Substitutions in a nanobody modelled against a RelE family toxin

The starting design is a 123-residue nanobody (VHH) that settles into no well-defined position on its target, a type II toxin-antitoxin system RelE family toxin from Rhodoluna limnophila. All structures, and every gain, loss or unchanged result described here, are computed rather than measured.

Target sequence: MPQYTVEYRASAQRALLTELPLKIALAAEAFINGPLRENPQRVGKKLGKEFSRLWSARLATYRIIYEIREEQIVIVVVDVRHRAHVYAARRITG

Starting nanobody: QVQLVESGGGLVQAGGSLRLSCAASGALSGFFLMTWFRQAPGKEREFVAAVMISGGVTTYLPSVKGRFTISRDNAKNTVYLQMSSLKPEDTAVYYCGGLAKDSTSDGNEYDYWGQGTQVTVSS

Here is the predicted structure of the unmutated complex.
């Protein structure tokens, strides 16, 4: 059974529902509610630097950016963005 | 094979309200995404609102945000679009589209579409 509850920040909501190609959005949802939910530390890596509370998991040329709130047992999906934009992209504010 | 049927359209004066329904012949839990689009004569189809069936996350076309609300009732296998403060520019045929969780399409098409319901807002 999945251990974590998944929440979505506004930028992740927009990506999944309108901005991403439909096939990428579908694959991202499946990954988020499957492998990511089951073991978020295993499937991703911490970003580091100014994004030290954030994690990144791979999905083709895209990255799923998330935060793990261990006390609440919640994964907060912050964004889904192209690999090239993870560190050079705009501030991740949620 | 799932079928989607829209209803609830009609003629309404500006400022009025309508609730559209998109009834699915199968369980909503089989869908990832249910979306309302609209198309006025001579114009391209325009995104209006979407709901992610798992979790109920929604997003809206900016010009309708605050006036329209998308929702779902999993027990009735129905997605709704509550429209209020209607304007003449909202006049269009409204369609619902569904993207299944197990979709095998090659990417950028919804799996199911309804036939549409006409909304006409008079001044």
């Amino acid at each position: 059974m999945p251990q974590y509850t998944v929440e979505y920040r506004a930028s992740a909501q927009r990506a999944l529902l309108t901005e991403l190609p439909l096939k990428i959005a579908l694959a991202a949802e499946a990954f988020i509610n499957g492998p990511l939910r089951e073991n978020p530390q295993r499937v991703g890596k911490k970003l580091g630097k100014e994004f030290s509370r954030l994690w990144s998991a791979r999905l083709a040329t895209y990255r799923i950016i998330y935060e793990i709130r261990e006390e609440q047992i919640v994964i907060v999906v912050v964004d889904v963005r192209h690999r090239a934009h993870v560190y050079a992209a705009r501030r991740i504010t949620g | 094979q799932v079928q989607l049927v829209e209803s609830g359209g009609g003629l309404v004066q500006a400022g009025g309200s309508l609730r559209l329904s998109c009834a699915a012949s199968g369980a909503l839990s089989g869908f990832f995404l249910m979306t309302w689009f609209r198309q006025a004569p001579g114009k391209e189809r325009e995104f209006v609102a979407a709901v992610m069936i798992s979790g109920g996350v929604t997003t809206y076309l900016p010009s309708v945000k605050g006036r329209f609300t998308i929702s779902r009732d999993n027990a009735k296998n129905t997605v709704y679009l509550q429209m209020s403060s209607l304007k003449p520019e909202d006049t269009a045929v409204y369609y619902c589209g569904g993207l299944a969780k197990d979709s095998t399409s090659d990417g950028n098409e919804y799996d199911y579409w309804g036939q549409g319901t006409q909304v006409t807002v008079s001044s």

Numbering is sequential along each chain and follows no antibody scheme. Each mutant is built on, and compared with, the best design so far, called the template. Substitutions always refer to the binder.

L33S/S103E ranks worse than the starting design. It trades a hydrophobic CDR1 side chain for a small hydroxyl and adds a negative charge to CDR3. Neither design docks reliably, so contacts offer no explanation.

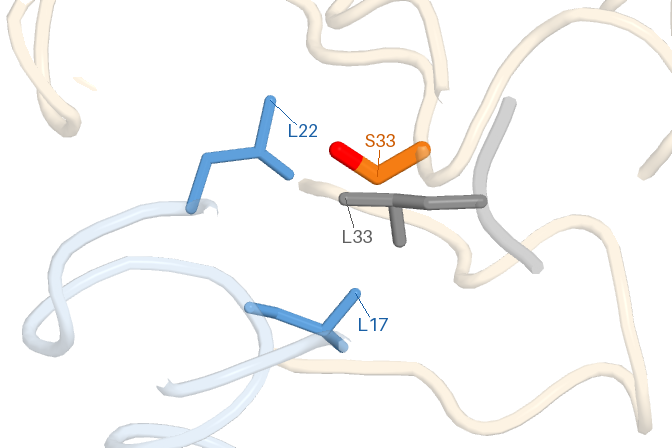
L33S near target Leu17 and Leu22, with the old side chain gray, the new one orange and target residues blue. Only one of the repeated predictions is pictured each time, with dashes for its possible hydrogen bonds; a bond that most other predictions lack is treated as absent in the text.

A50I/V57Y is predicted to be deleterious. Both substitutions add bulk to CDR2, but the binding mode remains unresolved and the loss cannot be traced to either.

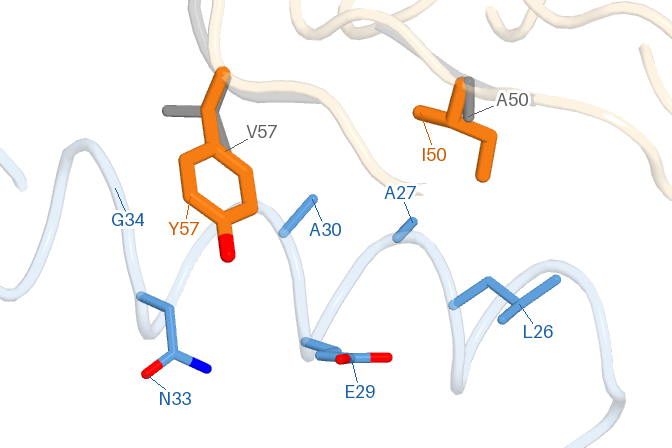
A50I/V57Y near target Leu26, Glu29 and Ala30, with the old binder laid onto the new pose.

F32H/E109V is expected to hurt. A CDR1 ring becomes more polar and CDR3 loses a charge, again with no dependable interface to interpret.

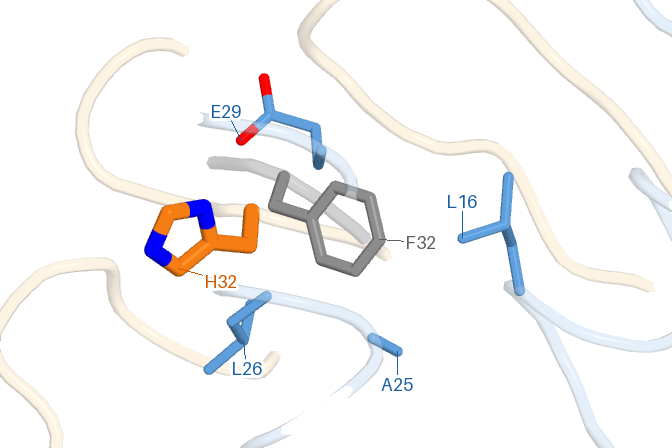
F32H with target Leu16, Ala25, Leu26 and Glu29.

With V57I/L99R, the modelled interaction gets stronger, and this mutant becomes the template. A defined pose emerges, with Ile57 in CDR2 resting against the target's strand residue Tyr8 and helical Leu17, and Arg99 in CDR3 lying against target Leu22. Isoleucine's extra carbon and arginine's aliphatic stem both plausibly suit this hydrophobic surface, although their contributions cannot be separated.

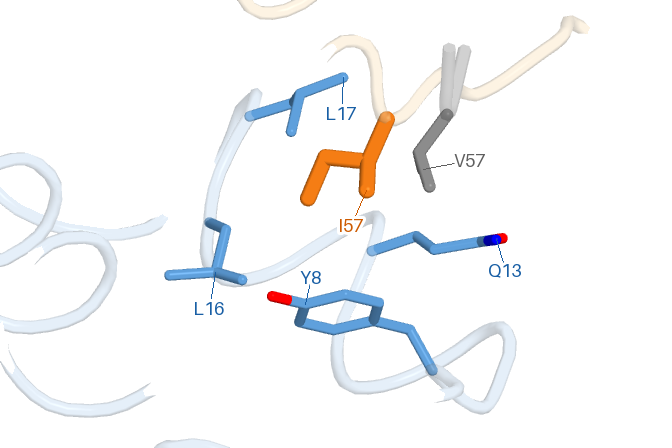
V57I with target Tyr8, Gln13, Leu16 and Leu17.

V51I is predicted to be neutral and is not retained. Valine and isoleucine at this CDR2 position both only graze target Leu17, so the added carbon apparently finds little to do.

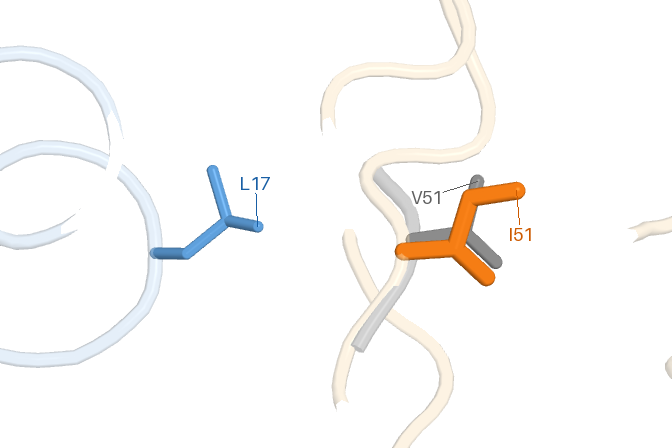
V51I beside target Leu17.

A50V/K101V ranks far worse. In the template, Ala50 in CDR2 lightly contacts target Leu17, and Lys101 in CDR3 brushes target Leu22 and Leu26. The mutant has no reliable pose. Crowding at position 50 or loss of the long, charged lysine could be responsible.

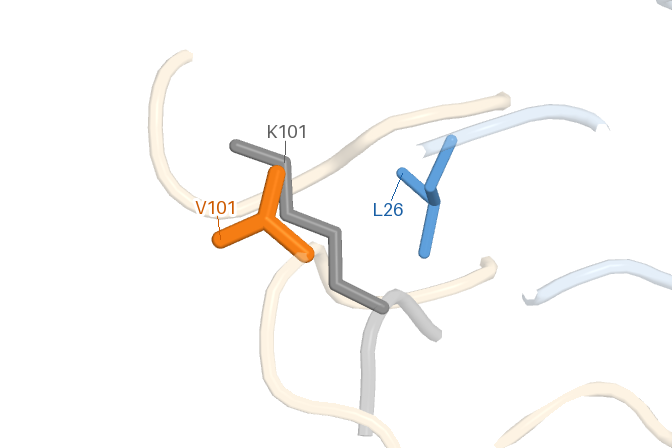
K101V beside target Leu26.

F32L/R99W is predicted to be severely damaging. Phe32 in CDR1 had covered the target's helical Leu22, Ala25 and Leu26, with Arg99 also against Leu22. Both replacements are hydrophobic, yet the docking becomes uncertain, suggesting that shape or the arginine's polar tip matters here too.

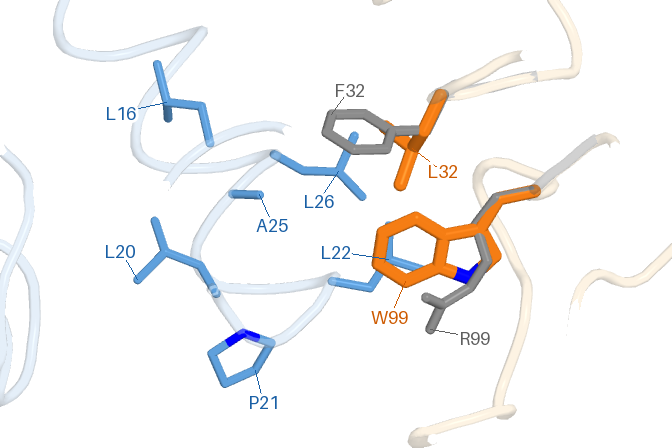
F32L/R99W laid onto the template's pose, near target Leu20, Leu22, Ala25 and Leu26.

I57F alone makes the modelled interaction much weaker. The fit of Ile57 against target Tyr8 and Leu17 gives way to an unresolved pose. A rigid aromatic ring probably fits this space less well than a branched aliphatic chain.

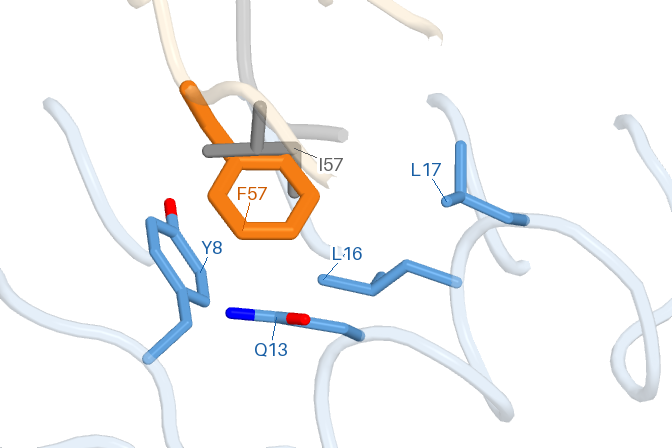
I57F with target Tyr8, Gln13, Leu16 and Leu17.

F32M/D106N is expected to hurt considerably. Flexible methionine replaces the ring that covered target Leu22, Ala25 and Leu26, while CDR3 loses a charge at the fringe of target Pro21, Leu22 and Lys23. No dependable pose remains. Losing Phe32 is a plausible cause, but so is losing an attraction between Asp106 and the target lysine.

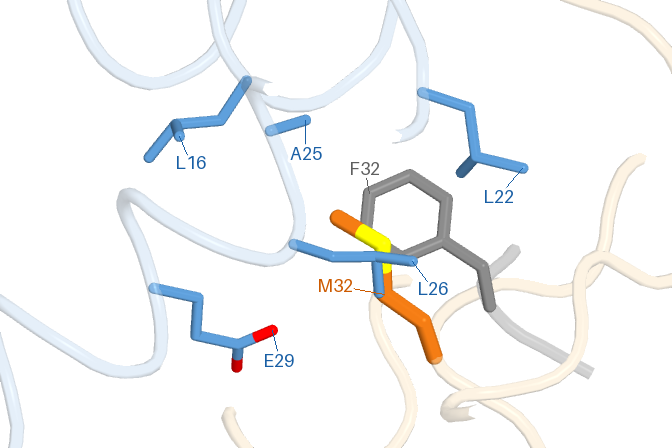
F32M with target Leu22, Ala25, Leu26 and Glu29.

I57W is predicted to be strongly deleterious. As with phenylalanine, an aromatic side chain in place of the isoleucine beside target Tyr8 and Leu17 leaves the binder without a settled position. The two single substitutions together suggest limited room for rings.

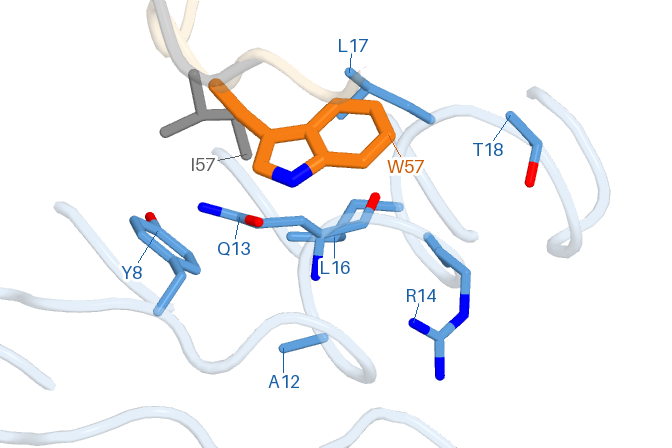
I57W laid onto the template's pose, near target Tyr8, Gln13, Leu16 and Leu17.

The L33Y/S54I mutant ranks well below the template. Leu33 in CDR1 had pressed against target Leu17, and Ser54 in CDR2 lay just within reach of the helical target residue Glu29. The defined pose disappears, perhaps because tyrosine is too bulky or because isoleucine makes a poor neighbor for a carboxylate.

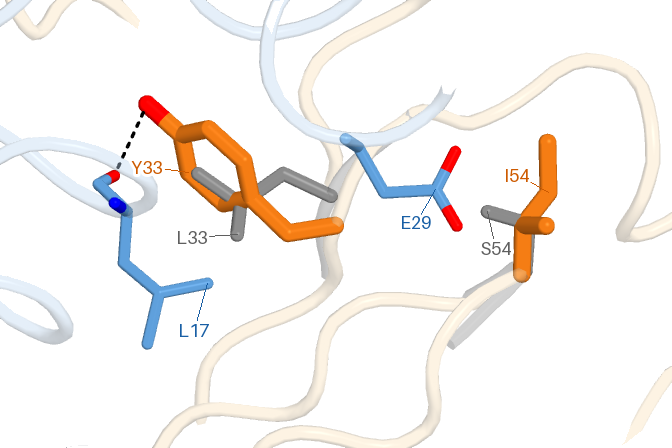
L33Y/S54I with target Leu17 and Glu29.

For A50T/N108E, the modelled interaction gets far weaker. Ala50 had skimmed target Leu17, and Asn108 in CDR3 had skimmed target Thr18, Glu19 and Leu20. The mutant cannot be placed reliably. Threonine may crowd the interface, and the new glutamate may be repelled by Glu19.

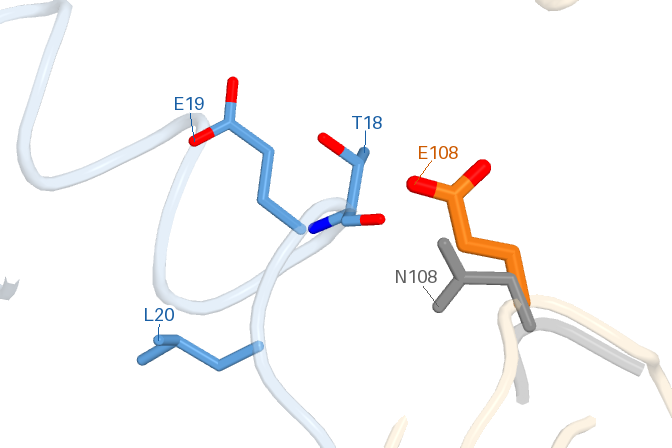
N108E laid onto the template's pose, near target Thr18, Glu19 and Leu20.

M52S/I57V is predicted to be highly damaging. It shortens two CDR2 side chains, Met52, which lay against target Leu17 and Glu29, and Ile57, which met Tyr8 and Leu17. The pose becomes uncertain, consistent with too little hydrophobic cover remaining around Leu17.

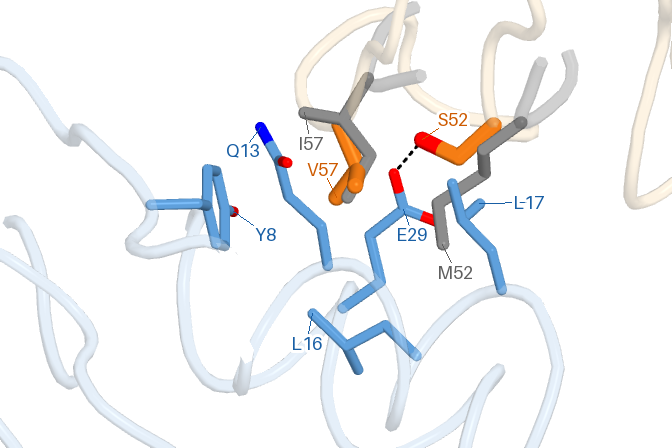
M52S/I57V with target Tyr8, Leu17 and Glu29.

T58Y ranks worse. Thr58 in CDR2 makes only glancing contact with target Gln13 and Leu17, whereas the mutant forms a backbone hydrogen bond from this position to Gln13. The contacts do not explain the decline, and an added hydrogen bond evidently does not guarantee a better design.

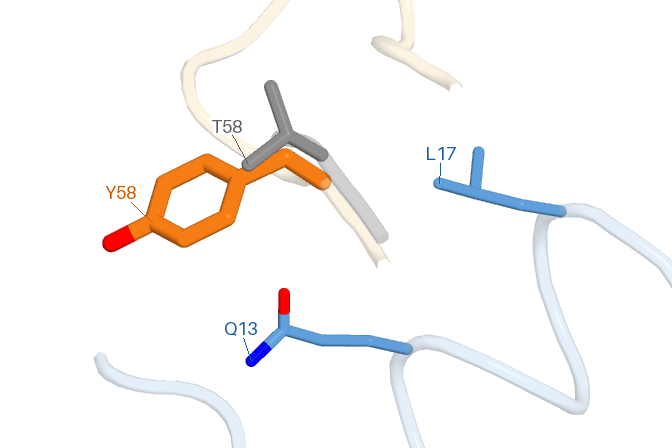
T58Y with target Gln13 and Leu17.

I57L/S105V is predicted to be tolerated, with no real gain, so the template stays. Leu57 keeps the contacts with target Tyr8 and Leu17 and also reaches Gln13 and Leu16. In CDR3, Ser105 had grazed target Leu22, while Val105 has no consistent partner. Leucine appears to be a workable alternative to isoleucine, though the two effects could offset each other.

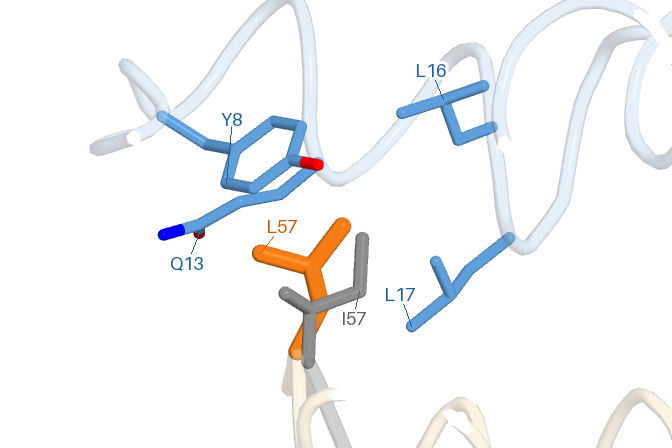
I57L with target Tyr8, Gln13, Leu16 and Leu17.

A50I/S103F is expected to hurt badly. Two small residues, Ala50 at the edge of target Leu17 and Ser103 of CDR3 at the edge of Leu22, become large and hydrophobic, and the pose is no longer defined. Every mutant enlarging Ala50 has fared poorly, which suggests a tight space, but each also carries a second substitution.

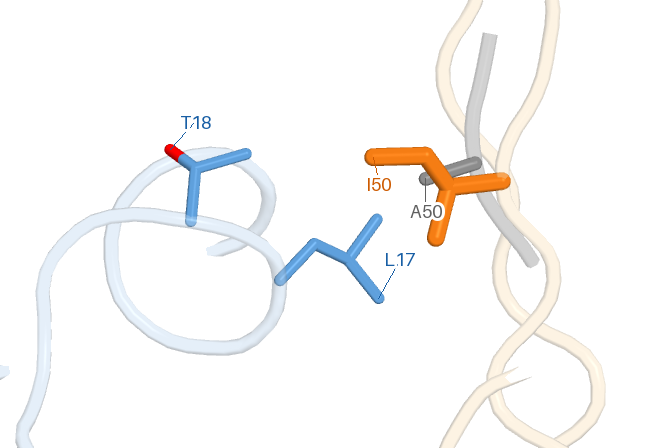
A50I with target Leu17 and Thr18.

K101R is predicted to be strongly beneficial and is carried forward into the template. Lys101 only brushed target Leu22 and Leu26, whereas Arg101 forms a salt bridge with target Glu29. Since the charge is unchanged, the gain probably reflects arginine's longer reach and its flat guanidinium group, which pairs well with a carboxylate.

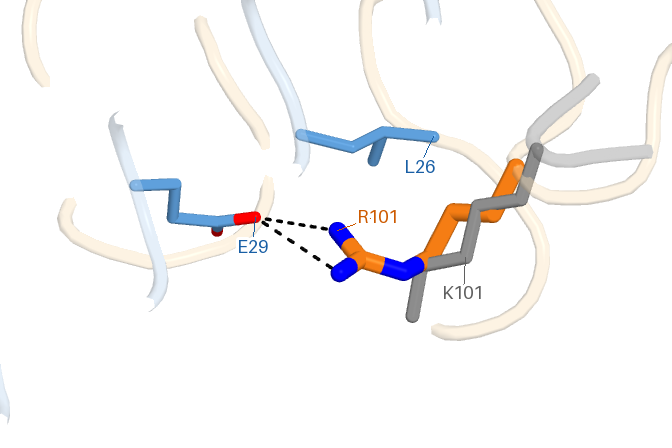
K101R with target Leu26 and Glu29.

L33N/S54N ranks far better still and becomes the template. Asn33 sits against target Leu17 as the leucine did, and Asn54 keeps a hydrogen bond to target Glu29 that Ser54 makes in the Arg101 template. The contact changes lie elsewhere. Binder Phe32 now reaches Glu29, Arg99 hydrogen-bonds to the Leu17 backbone, and Arg101 rests on Leu26, while Ile57 loses contact with Leu17. The two asparagines may let the loops seat more closely, but neither can be credited alone.

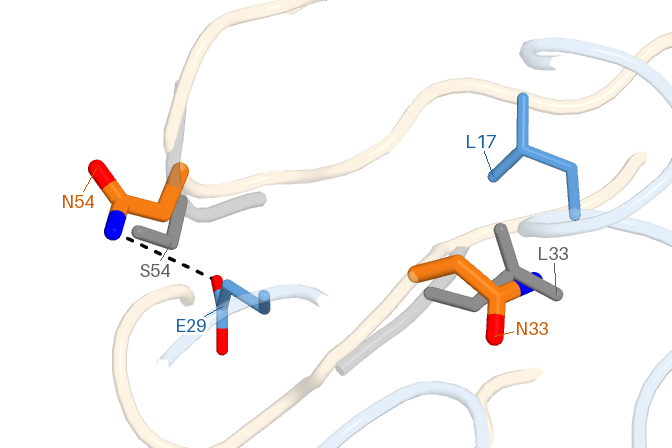
L33N/S54N with target Leu17 and Glu29.

The best design overall is L33N/S54N/V57I/L99R/K101R, which ranks far above the starting nanobody and has a well-defined predicted interface.

Final nanobody: QVQLVESGGGLVQAGGSLRLSCAASGALSGFFNMTWFRQAPGKEREFVAAVMINGGITTYLPSVKGRFTISRDNAKNTVYLQMSSLKPEDTAVYYCGGRARDSTSDGNEYDYWGQGTQVTVSS

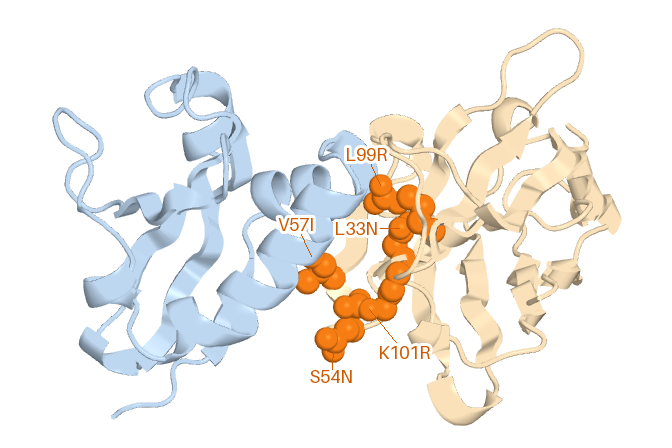
The final complex, with the target pale blue, the binder pale orange and side chains that differ from the start as orange spheres.

The predictions favor a binder that covers the target's hydrophobic helical surface and supplies polar partners along its edge. Target Leu17 is central, surrounded by binder Asn33, Ala50, Met52 and Thr59. The pattern there suggests a small residue at 50, a long hydrophobic one at 52 and a medium-sized one, which can be polar, at 33. Position 57 is best served by isoleucine, or probably leucine, against target Tyr8, Gln13 and Leu16. The ring of binder Phe32 spans target Leu22, Ala25, Leu26 and Glu29, and framework Phe47 covers target Thr18.

Among polar contacts, the clearest preference is for arginine at 101, paired with target Glu29, supported by a hydrogen-bond donor at 54. Binder Arg99 both packs against target Leu22 and bonds to the Leu17 backbone, while binder Asn108 bonds to the backbone of Leu20 and Leu22.

The predictions argue most directly against aromatic rings at 57 and tyrosine at 58. On the less certain evidence of paired substitutions, they also disfavor enlarging Ala50, replacing Phe32, shortening Met52, placing tyrosine at 33 or an acid at 108, and exchanging the polar residues at 54, 99 and 101 for hydrophobic ones.